Antibody mutations at the surface of tryptophan synthase

The surface covered by this binder is a patch of helices, strands and loops on tryptophan synthase from Staphylococcus aureus. The binder is an antibody Fv. Nothing here is measured: all structures and effects on binding are computed predictions.

Target, possibly only part of the enzyme: MTKLFIPYIMGNKDLIENATLLSENGADIIEIGVPFSDPVADGPVIMEAGQQAIKQGITIDYIFEQLEKHGNQIKCQYVLMTYYNIICHYGEQAFFEKCRDTGVYGLIIPDLPFELSQRLKQQFSHYGVKIISLVAMTTDDNV

Starting binder: VH: QVQLVESGGGLVKPGGSLRLSCAASGFTSPILFMTWIRQAPGQGLEWVSYIDLFIEEIYYADSVKGRFTISRDNAKNSLFLQMNSLRVEDTAVYYCARINPRNNMDVWGQGTTVTVSS VL: DIQMTQSPSSLSASVGDRVTITCRASQSIGDVLNWYQQKPGKAPKLLIYAASKLQSGVPSRFSGSGSGTDFTLTISSLQPEDFATYYCQQSFDISAYTFGQGTRLEIK

This is the structural model for those sequences.
């Protein structure tokens, strides 16, 4: 059974440099965190990284801009980890369109109920952006 | 550099079977979306089948449902198209292609020829 | 299935001409439309995605426009290497991708 290397990085000013380096050093998929002020599902390390990115002024718009300009340097697929409120504030359709246009393979939305995830899949599947279960991403291949 | 190479084409009688292969090389991560497209002699492009290799979603064109089966090997280096109950109208060049996250076919193989004839 | 209809089916033009090819979808597909170029004996090559976005490495003389049901591919100044067959393709219905029938562009 082949194990996937799925490193996590916070969306910050070093996003493209870190993602490019990881993609050249064996990452199969890169998880990119979107900073959020109320990260109810984050552990202490991710929470601290998100607070530092917020201090730097990092927003979802910055992350999309960086991926639009430089995402072609990243040699593997990448996904966004974001809380649903960020998607709602951005606008659901515009968010999915932007994910498609910047090459985002999928979304991990820690606070998303199952029924809402099914609605999003039905409504936006044509953009090709997947809604990925935390079980599929975080389950150890050998557990 | 991702490269796709099709193989397994040939001449077969109506009602026969063939198995096409698509070998991927030059990539550092799994290809997540793969598709088969065919082109009959002198005709346009026709989509045949699609697979998402990570979430295991599979679709077929109506013209091939129940006769064709898309699958992958355990090493995830090859995609297969098992074609059963072949008909003369299945005669075509068969391409495999990657669908990227931007929902388009940005990498194509050079094709393999299938001829269904008595 | 979503039917894609291209016009014209064939076209003759000279180097330096402006060429326009149209594609009509049988229902609204938003901007989820791609354009491909195919030369004889070769696999197709992606030119335009999301109706208007230029694929990396494609010359800027190619452009796409439209949304909903009506789409256009434009070549602003035709070059010798542009003589090929062009296909539109919708990705709006991921369970049944469909191509237009193609437009063959020939040298006059």
């Amino acid at each position: 059974m082949t194990k996937l290397f799925i490193p996590y990085i916070m969306g910050n000013k070093d996003l493209i440099e870190n993602a490019t380096l990881l993609s050249e050093n064996g990452a199969d998929i890169i998880e990119i965190g979107v900073p959020f002020s109320d990260p109810v599902a984050d552990g202490p390390v991710i929470m601290e990284a998100g607070q530092q990115a917020i201090k730097q002024g990092i927003t979802i718009d910055y992350i999309f801009e960086q991926l639009e300009k430089h995402g072609n340097q990243i040699k593997c697929q990448y996904v966004l980890m974001t809380y649903y409120n960020i998607i709602c504030h951005y606008g659901e359709q515009a968010f999915f369109e932007k994910c498609r246009d910047t090459g985002v393979y999928g979304l991990i939305i820690p606070d998303l109920p199952f029924e809402l995830s099914q609605r999003l899949k039905q409504q936006f599947s044509h953009y090709g952006v997947k809604i990925i279960s935390l079980v599929a991403m975080t389950t150890d291949d050998n557990v | 550099q991702v490269q796709l190479v099709e193989s397994g084409g040939g001449l077969v009688k109506p009602g026969g079977s063939l198995r096409l292969s698509c070998a991927a090389s030059g990539f550092t991560s799994p290809i997540l979306f793969m598709t088969w497209i065919r082109q009959a002699p002198g005709q346009g492009l026709e989509w045949v089948s699609y697979i998402d290799l990570f979430i295991e979603e599979i679709y077929y064109a109506d013209s091939v449902k129940g006769r064709f089966t898309i699958s992958r090997d355990n090493a995830k280096n090859s995609l297969f198209l098992q074609m059963n109950s072949l008909r003369v109208e299945d005669t075509a060049v068969y391409y495999c292609a990657r669908i990227n996250p931007r929902n388009n076919m940005d990498v194509w193989g050079q094709g393999t020829t299938v001829t269904v004839s008595s | 299935d979503i039917q894609m209809t291209q016009s014209p089916s064939s076209l003759s033009a000279s180097v330096g001409d402006r060429v326009t090819i149209t594609c009509r979808a049988s229902q609204s597909i938003g901007d989820v439309l791609n354009w491909y170029q195919q030369k004889p004996g070769k696999a197709p090559k992606l030119l335009i995605y999301a109706a208007s976005k230029l694929q990396s490495g494609v010359p800027s003389r190619f452009s796409g426009s439209g949304s909903g049901t009506d789409f256009t591919l434009t070549i602003s100044s035709l070059q010798p290497e542009d003589f090929a067959t062009y296909y539109c393709q919708q990705s709006f219905d991921i369970s049944a991708y469909t191509f237009g029938q193609g437009t063959r562009l020939e040298i006059k």

Numbering runs sequentially along each chain, without an antibody scheme. Binder residues are marked heavy or light, and unmarked residues are the target's. Each round mutates the parent, the best design so far, and is compared with it.

1. Would heavy F54S + heavy P101F compromise binding, given that heavy F54 rests on L4, Y105 and M137, and heavy P101 on Q77, G103 and Y105? Yes, severely, by prediction, so the parent stays. No reliable pose emerges. Serine may leave a hydrophobic patch uncovered, or phenylalanine may crowd the space that proline fits.

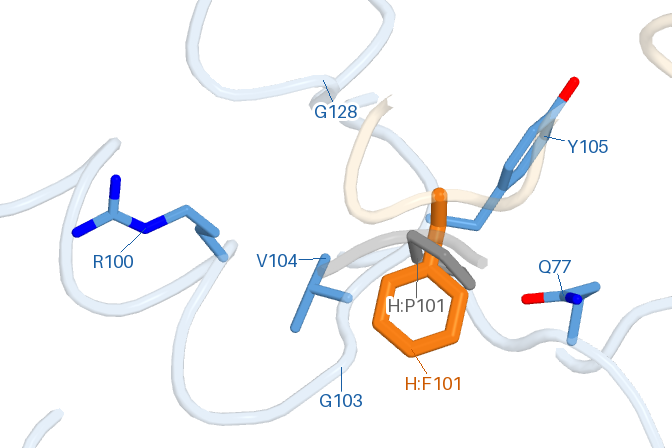
Heavy P101F near Q77, G103 and Y105, with the old side chain gray, the new one orange and target residues blue. Each close-up shows one of several predicted models, with close polar atoms joined by dashes; the text counts only contacts that most of the models share.

2. Heavy R102 lies against R100 and hydrogen-bonds to the D101 backbone, while light S91 grazes H126. Could heavy R102K + light S91T boost binding? Yes, the predicted gain is large, and this variant becomes the parent. The lysine packs against R100 and G103, the threonine still only grazes H126, and heavy N103 gains Y127. However, the D101 bond goes, heavy F33 leaves Y105, and heavy Y50 and heavy E57 release K130. Slimmer lysine may let its loop settle better, but neither mutation is tested alone.

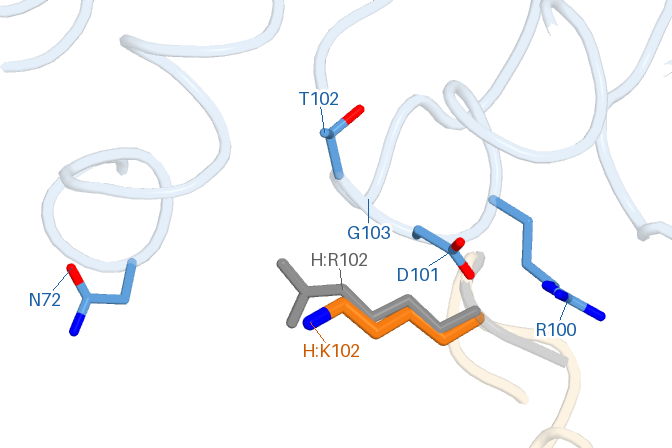
Heavy R102K beside R100, D101 and G103.

3. Heavy S29 touches C76, light A50 brushes R100, and light K53 forms a salt bridge with D101. Does heavy S29I + light A50Y + light K53Y enhance binding? No, predicted binding drops sharply, and the parent is kept. The variant has no dependable pose. All the new side chains are bulky, so crowding is plausible.

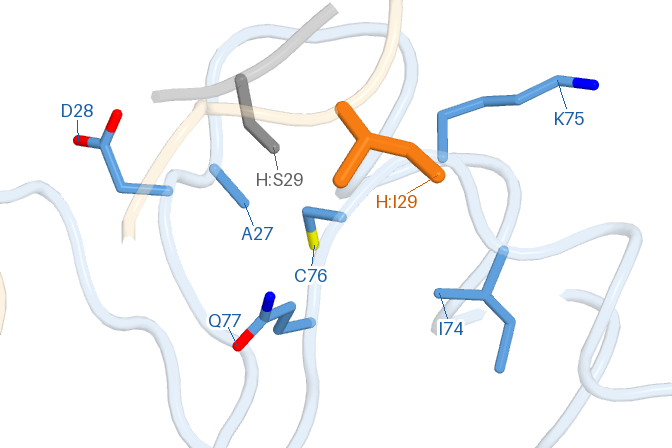
Heavy S29I near D28, K75 and C76.

4. Heavy K102 contacts R100 and G103, and light D31 pairs with R100 while lying near the like-charged E97. Is heavy K102S + light D31N bad news for binding? Yes, very bad in the prediction, and both mutations are dropped. The pose is uncertain. Losing the salt bridge and lysine's long reach may outweigh any relief from repulsion by E97.

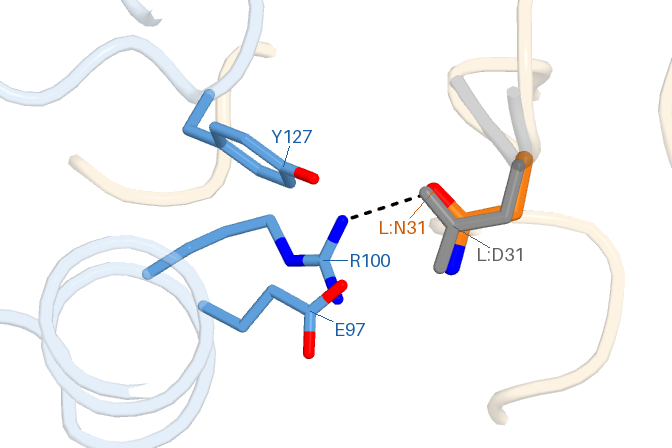
Light D31N with E97, R100 and Y127.

5. With heavy S29 against C76 and heavy K102 against R100 and G103, does heavy S29N + heavy K102E retain, exceed or fall short of the parent's binding? It is predicted to fall far short, so the parent stands. No trustworthy pose is found. Glutamate might be repelled by nearby D101, and asparagine, like isoleucine, might be too large to replace this serine.

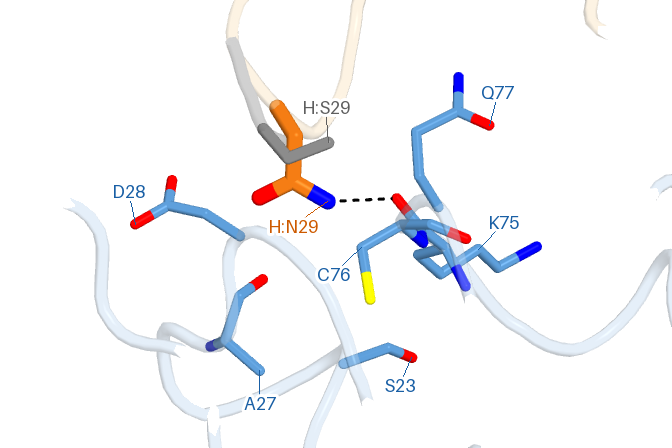
Heavy S29N among D28, K75, C76 and Q77.

6. Heavy P101 sits against Q77, G103 and Y105, while light V32 and light F92 both touch H126. Is heavy P101F + light V32D + light F92Y a favourable change? No, it is modelled as strongly unfavourable and is discarded. The binder cannot be placed with confidence. Heavy P101F recurs from round 1, which hints at a need for compact, rigid proline, though added polarity beside H126 could also contribute.

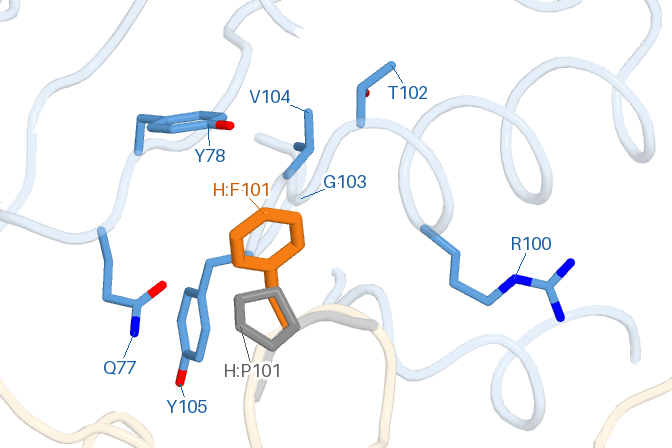
Heavy P101F near Q77, G103 and Y105, with the variant laid onto the parent's pose.

7. Would heavy I55V + light F92Y loosen the binder's hold, where heavy I55 leans on K130 and light F92 on H126? Yes, the expected loss is large, and the parent remains. There is no reliable pose to explain so much harm from removing a methyl group and adding a hydroxyl. Valine may simply be too short to reach K130.

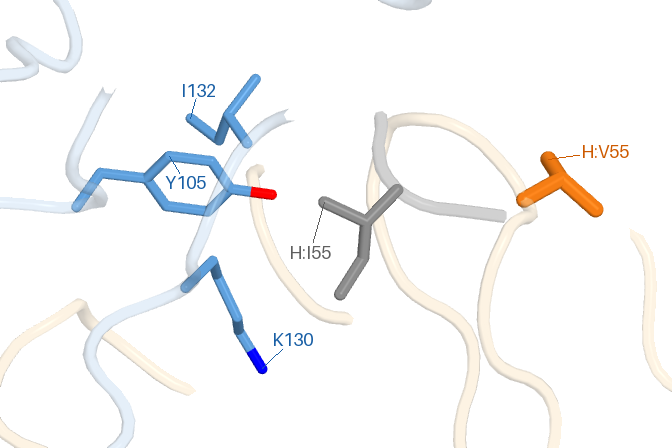
Heavy I55V near Y105, K130 and I132, with the variant overlaid on the parent's pose.

8. Heavy N103 hydrogen-bonds to the H126 backbone and touches Y127 and G128, while light V32 meets H126. Could heavy N103W + light V32K strengthen binding? No, it is expected to weaken binding, so neither is kept. The pose shifts: the tryptophan lands on Y105, and the lysine finds no stable partner. Heavy P30 gains T2 and L4, and heavy L32 trades Y105 for L4, while heavy T28 loses its K75 backbone bond and heavy S29 leaves C76. Larger side chains may dislodge the binder from H126.

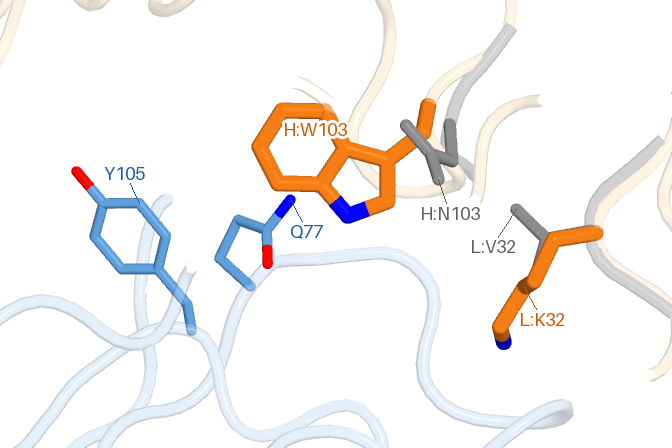
Heavy N103W + light V32K with Q77 and Y105, the parent laid onto the new pose.

9. Heavy L53 has no lasting target contact, and heavy I55 packs against K130. Does heavy L53F + heavy I55D improve binding? No, computed binding declines, and the parent is unchanged. The phenylalanine also lacks a steady contact. The aspartate and heavy E57 both form salt bridges with K130, and heavy F33 regains Y105, but heavy N103 loses Y127. Exposed charge pairs may not repay the loss of isoleucine's nonpolar packing.

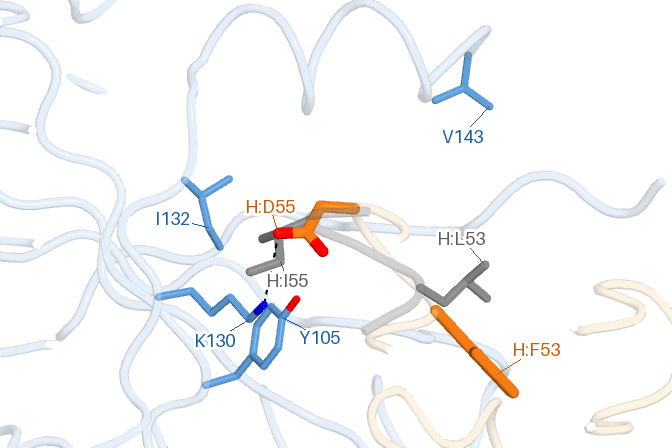
Heavy L53F + heavy I55D near Y105, K130 and I132.

10. Heavy T28 touches K75 and hydrogen-bonds to its backbone, heavy F33 rests on K130, and light K53 pairs with D101. Is heavy T28I + heavy F33M + light K53T bad news for binding? No, the prediction is good news, and this variant is the new parent. The isoleucine packs against K75, the methionine meets Y105, and the threonine has no steady contact. Heavy Y50 and heavy E57 bond to K130 again, heavy D52 moves from K130 to Y105, and light I94 leaves S125. Flexible methionine may ease this rearrangement, though the credit cannot be divided.

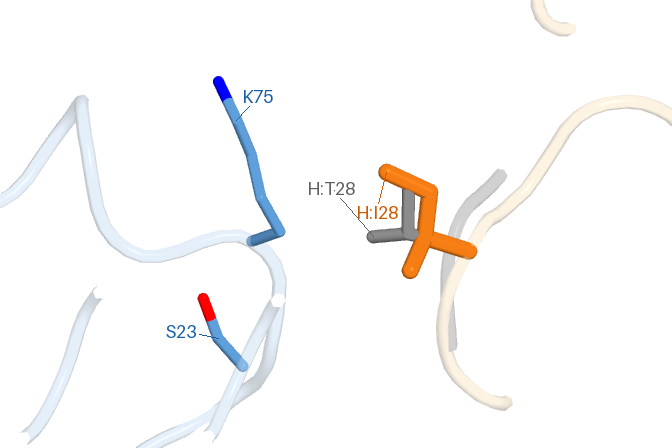
Heavy T28I beside S23 and K75.

11. With heavy P30 against D28 and heavy I55 against K130, does heavy P30V + heavy I55V match, beat or trail the parent? It trails far behind in predicted binding and is set aside. Heavy V30 touches L4 and D28, but heavy V55 loses K130. Heavy D52 returns to K130, giving up its hydrogen bond to Y105. Heavy L53 gains I29 as heavy L32 loses it, and heavy S29 loses a bond to the K75 backbone. As in round 7, valine may be too short, and removing proline may also loosen its loop.

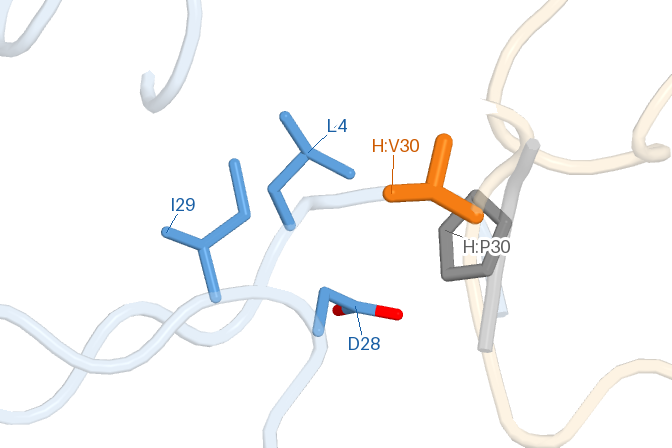
Heavy P30V with L4, D28 and I29.

12. Y105 is contacted by heavy L32, which also touches I29 and Q77, by heavy D52, which hydrogen-bonds to it, and by heavy P101, which also touches Q77 and G103. Is heavy L32S + heavy D52E + heavy P101L favourable? No, it is predicted to be very harmful, and the parent holds. No convincing pose appears. Shrinking one neighbour of Y105 while enlarging the others probably spoils the fit.

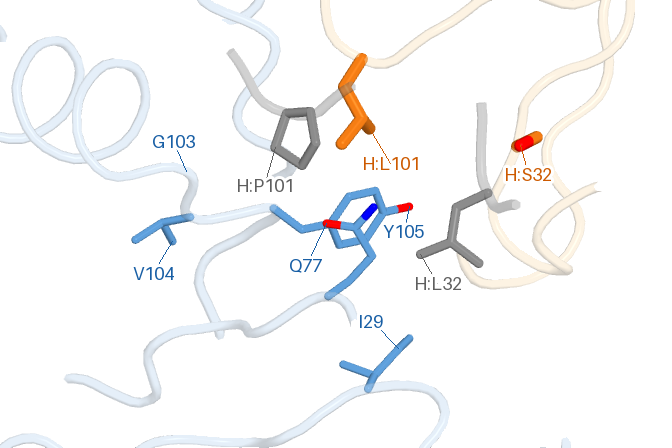
Heavy L32S + heavy P101L around I29, Q77 and Y105.

13. Heavy L32 covers I29, Q77 and Y105, heavy M33 touches Y105, and light V32 skims R100 and H126. Would heavy L32K + heavy M33F + light V32N compromise binding? Yes, the modelled loss is large, so none carries forward. The pose is unresolved. Earlier parents accommodate heavy F33, so a charge in leucine's largely nonpolar site seems a likelier cause.

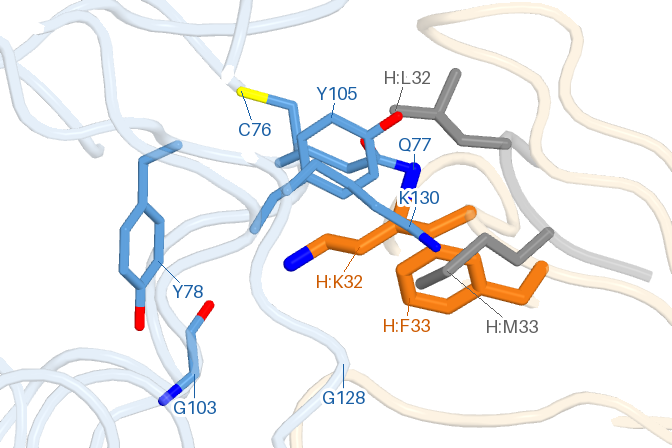
Heavy L32K + heavy M33F near Q77, Y105 and K130.

14. Heavy F54 nestles among L4, I6, I29, Y105, I132 and M137, light D31 pairs with R100, and light F92 rests on H126. Could heavy F54Q + light D31I + light F92I boost binding? No, it is predicted to reduce binding greatly, and the parent is retained. No credible pose results. Glutamine, like serine, is probably too polar for this patch, and the light mutations remove a charge and an aromatic ring.

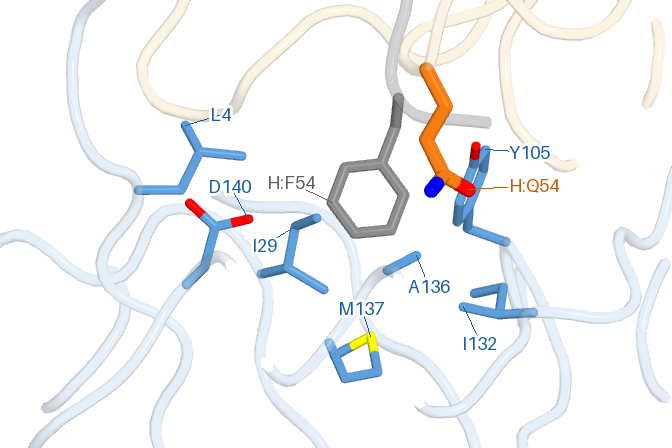
Heavy F54Q near L4, I29, Y105, I132 and M137, with the variant laid onto the parent's pose.

The best design comes from round 10 and carries heavy T28I + heavy F33M + heavy R102K + light K53T + light S91T. Its interface is confidently modelled, and its predicted binding is far better than the starting binder's.

Its sequence: VH: QVQLVESGGGLVKPGGSLRLSCAASGFISPILMMTWIRQAPGQGLEWVSYIDLFIEEIYYADSVKGRFTISRDNAKNSLFLQMNSLRVEDTAVYYCARINPKNNMDVWGQGTTVTVSS VL: DIQMTQSPSSLSASVGDRVTITCRASQSIGDVLNWYQQKPGKAPKLLIYAASTLQSGVPSRFSGSGSGTDFTLTISSLQPEDFATYYCQQTFDISAYTFGQGTRLEIK

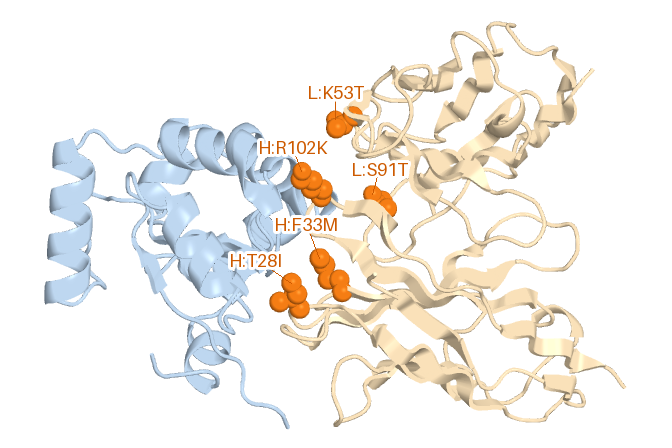
The final complex, with the target pale blue, the binder pale orange and side chains that differ from the start as orange spheres.

Because mutations always come in groups, preferences at single positions are inferences. The predictions favor nonpolar packing around Y105: aromatic heavy F54 in the hydrophobic patch, aliphatic heavy L32, flexible heavy M33 and compact heavy P101, with heavy D52 supplying a hydrogen bond. At K130 they favor full-length heavy I55, alongside polar heavy Y50 and acidic heavy E57.

Toward the edges, they favor nonpolar heavy I28 on K75, small heavy S29 at its backbone, rigid heavy P30 on D28, and long, basic heavy K102 by G103. Acidic light D31 suits R100, while the amide of heavy N103 and the ring of light F92 suit H126. The salt bridge to D101 appears dispensable.

The predictions argue against polar replacements for heavy L32, heavy F54 or light V32, extra bulk at heavy S29, heavy P101 or heavy N103, shortening heavy I55, and removing the charge of heavy K102 or light D31.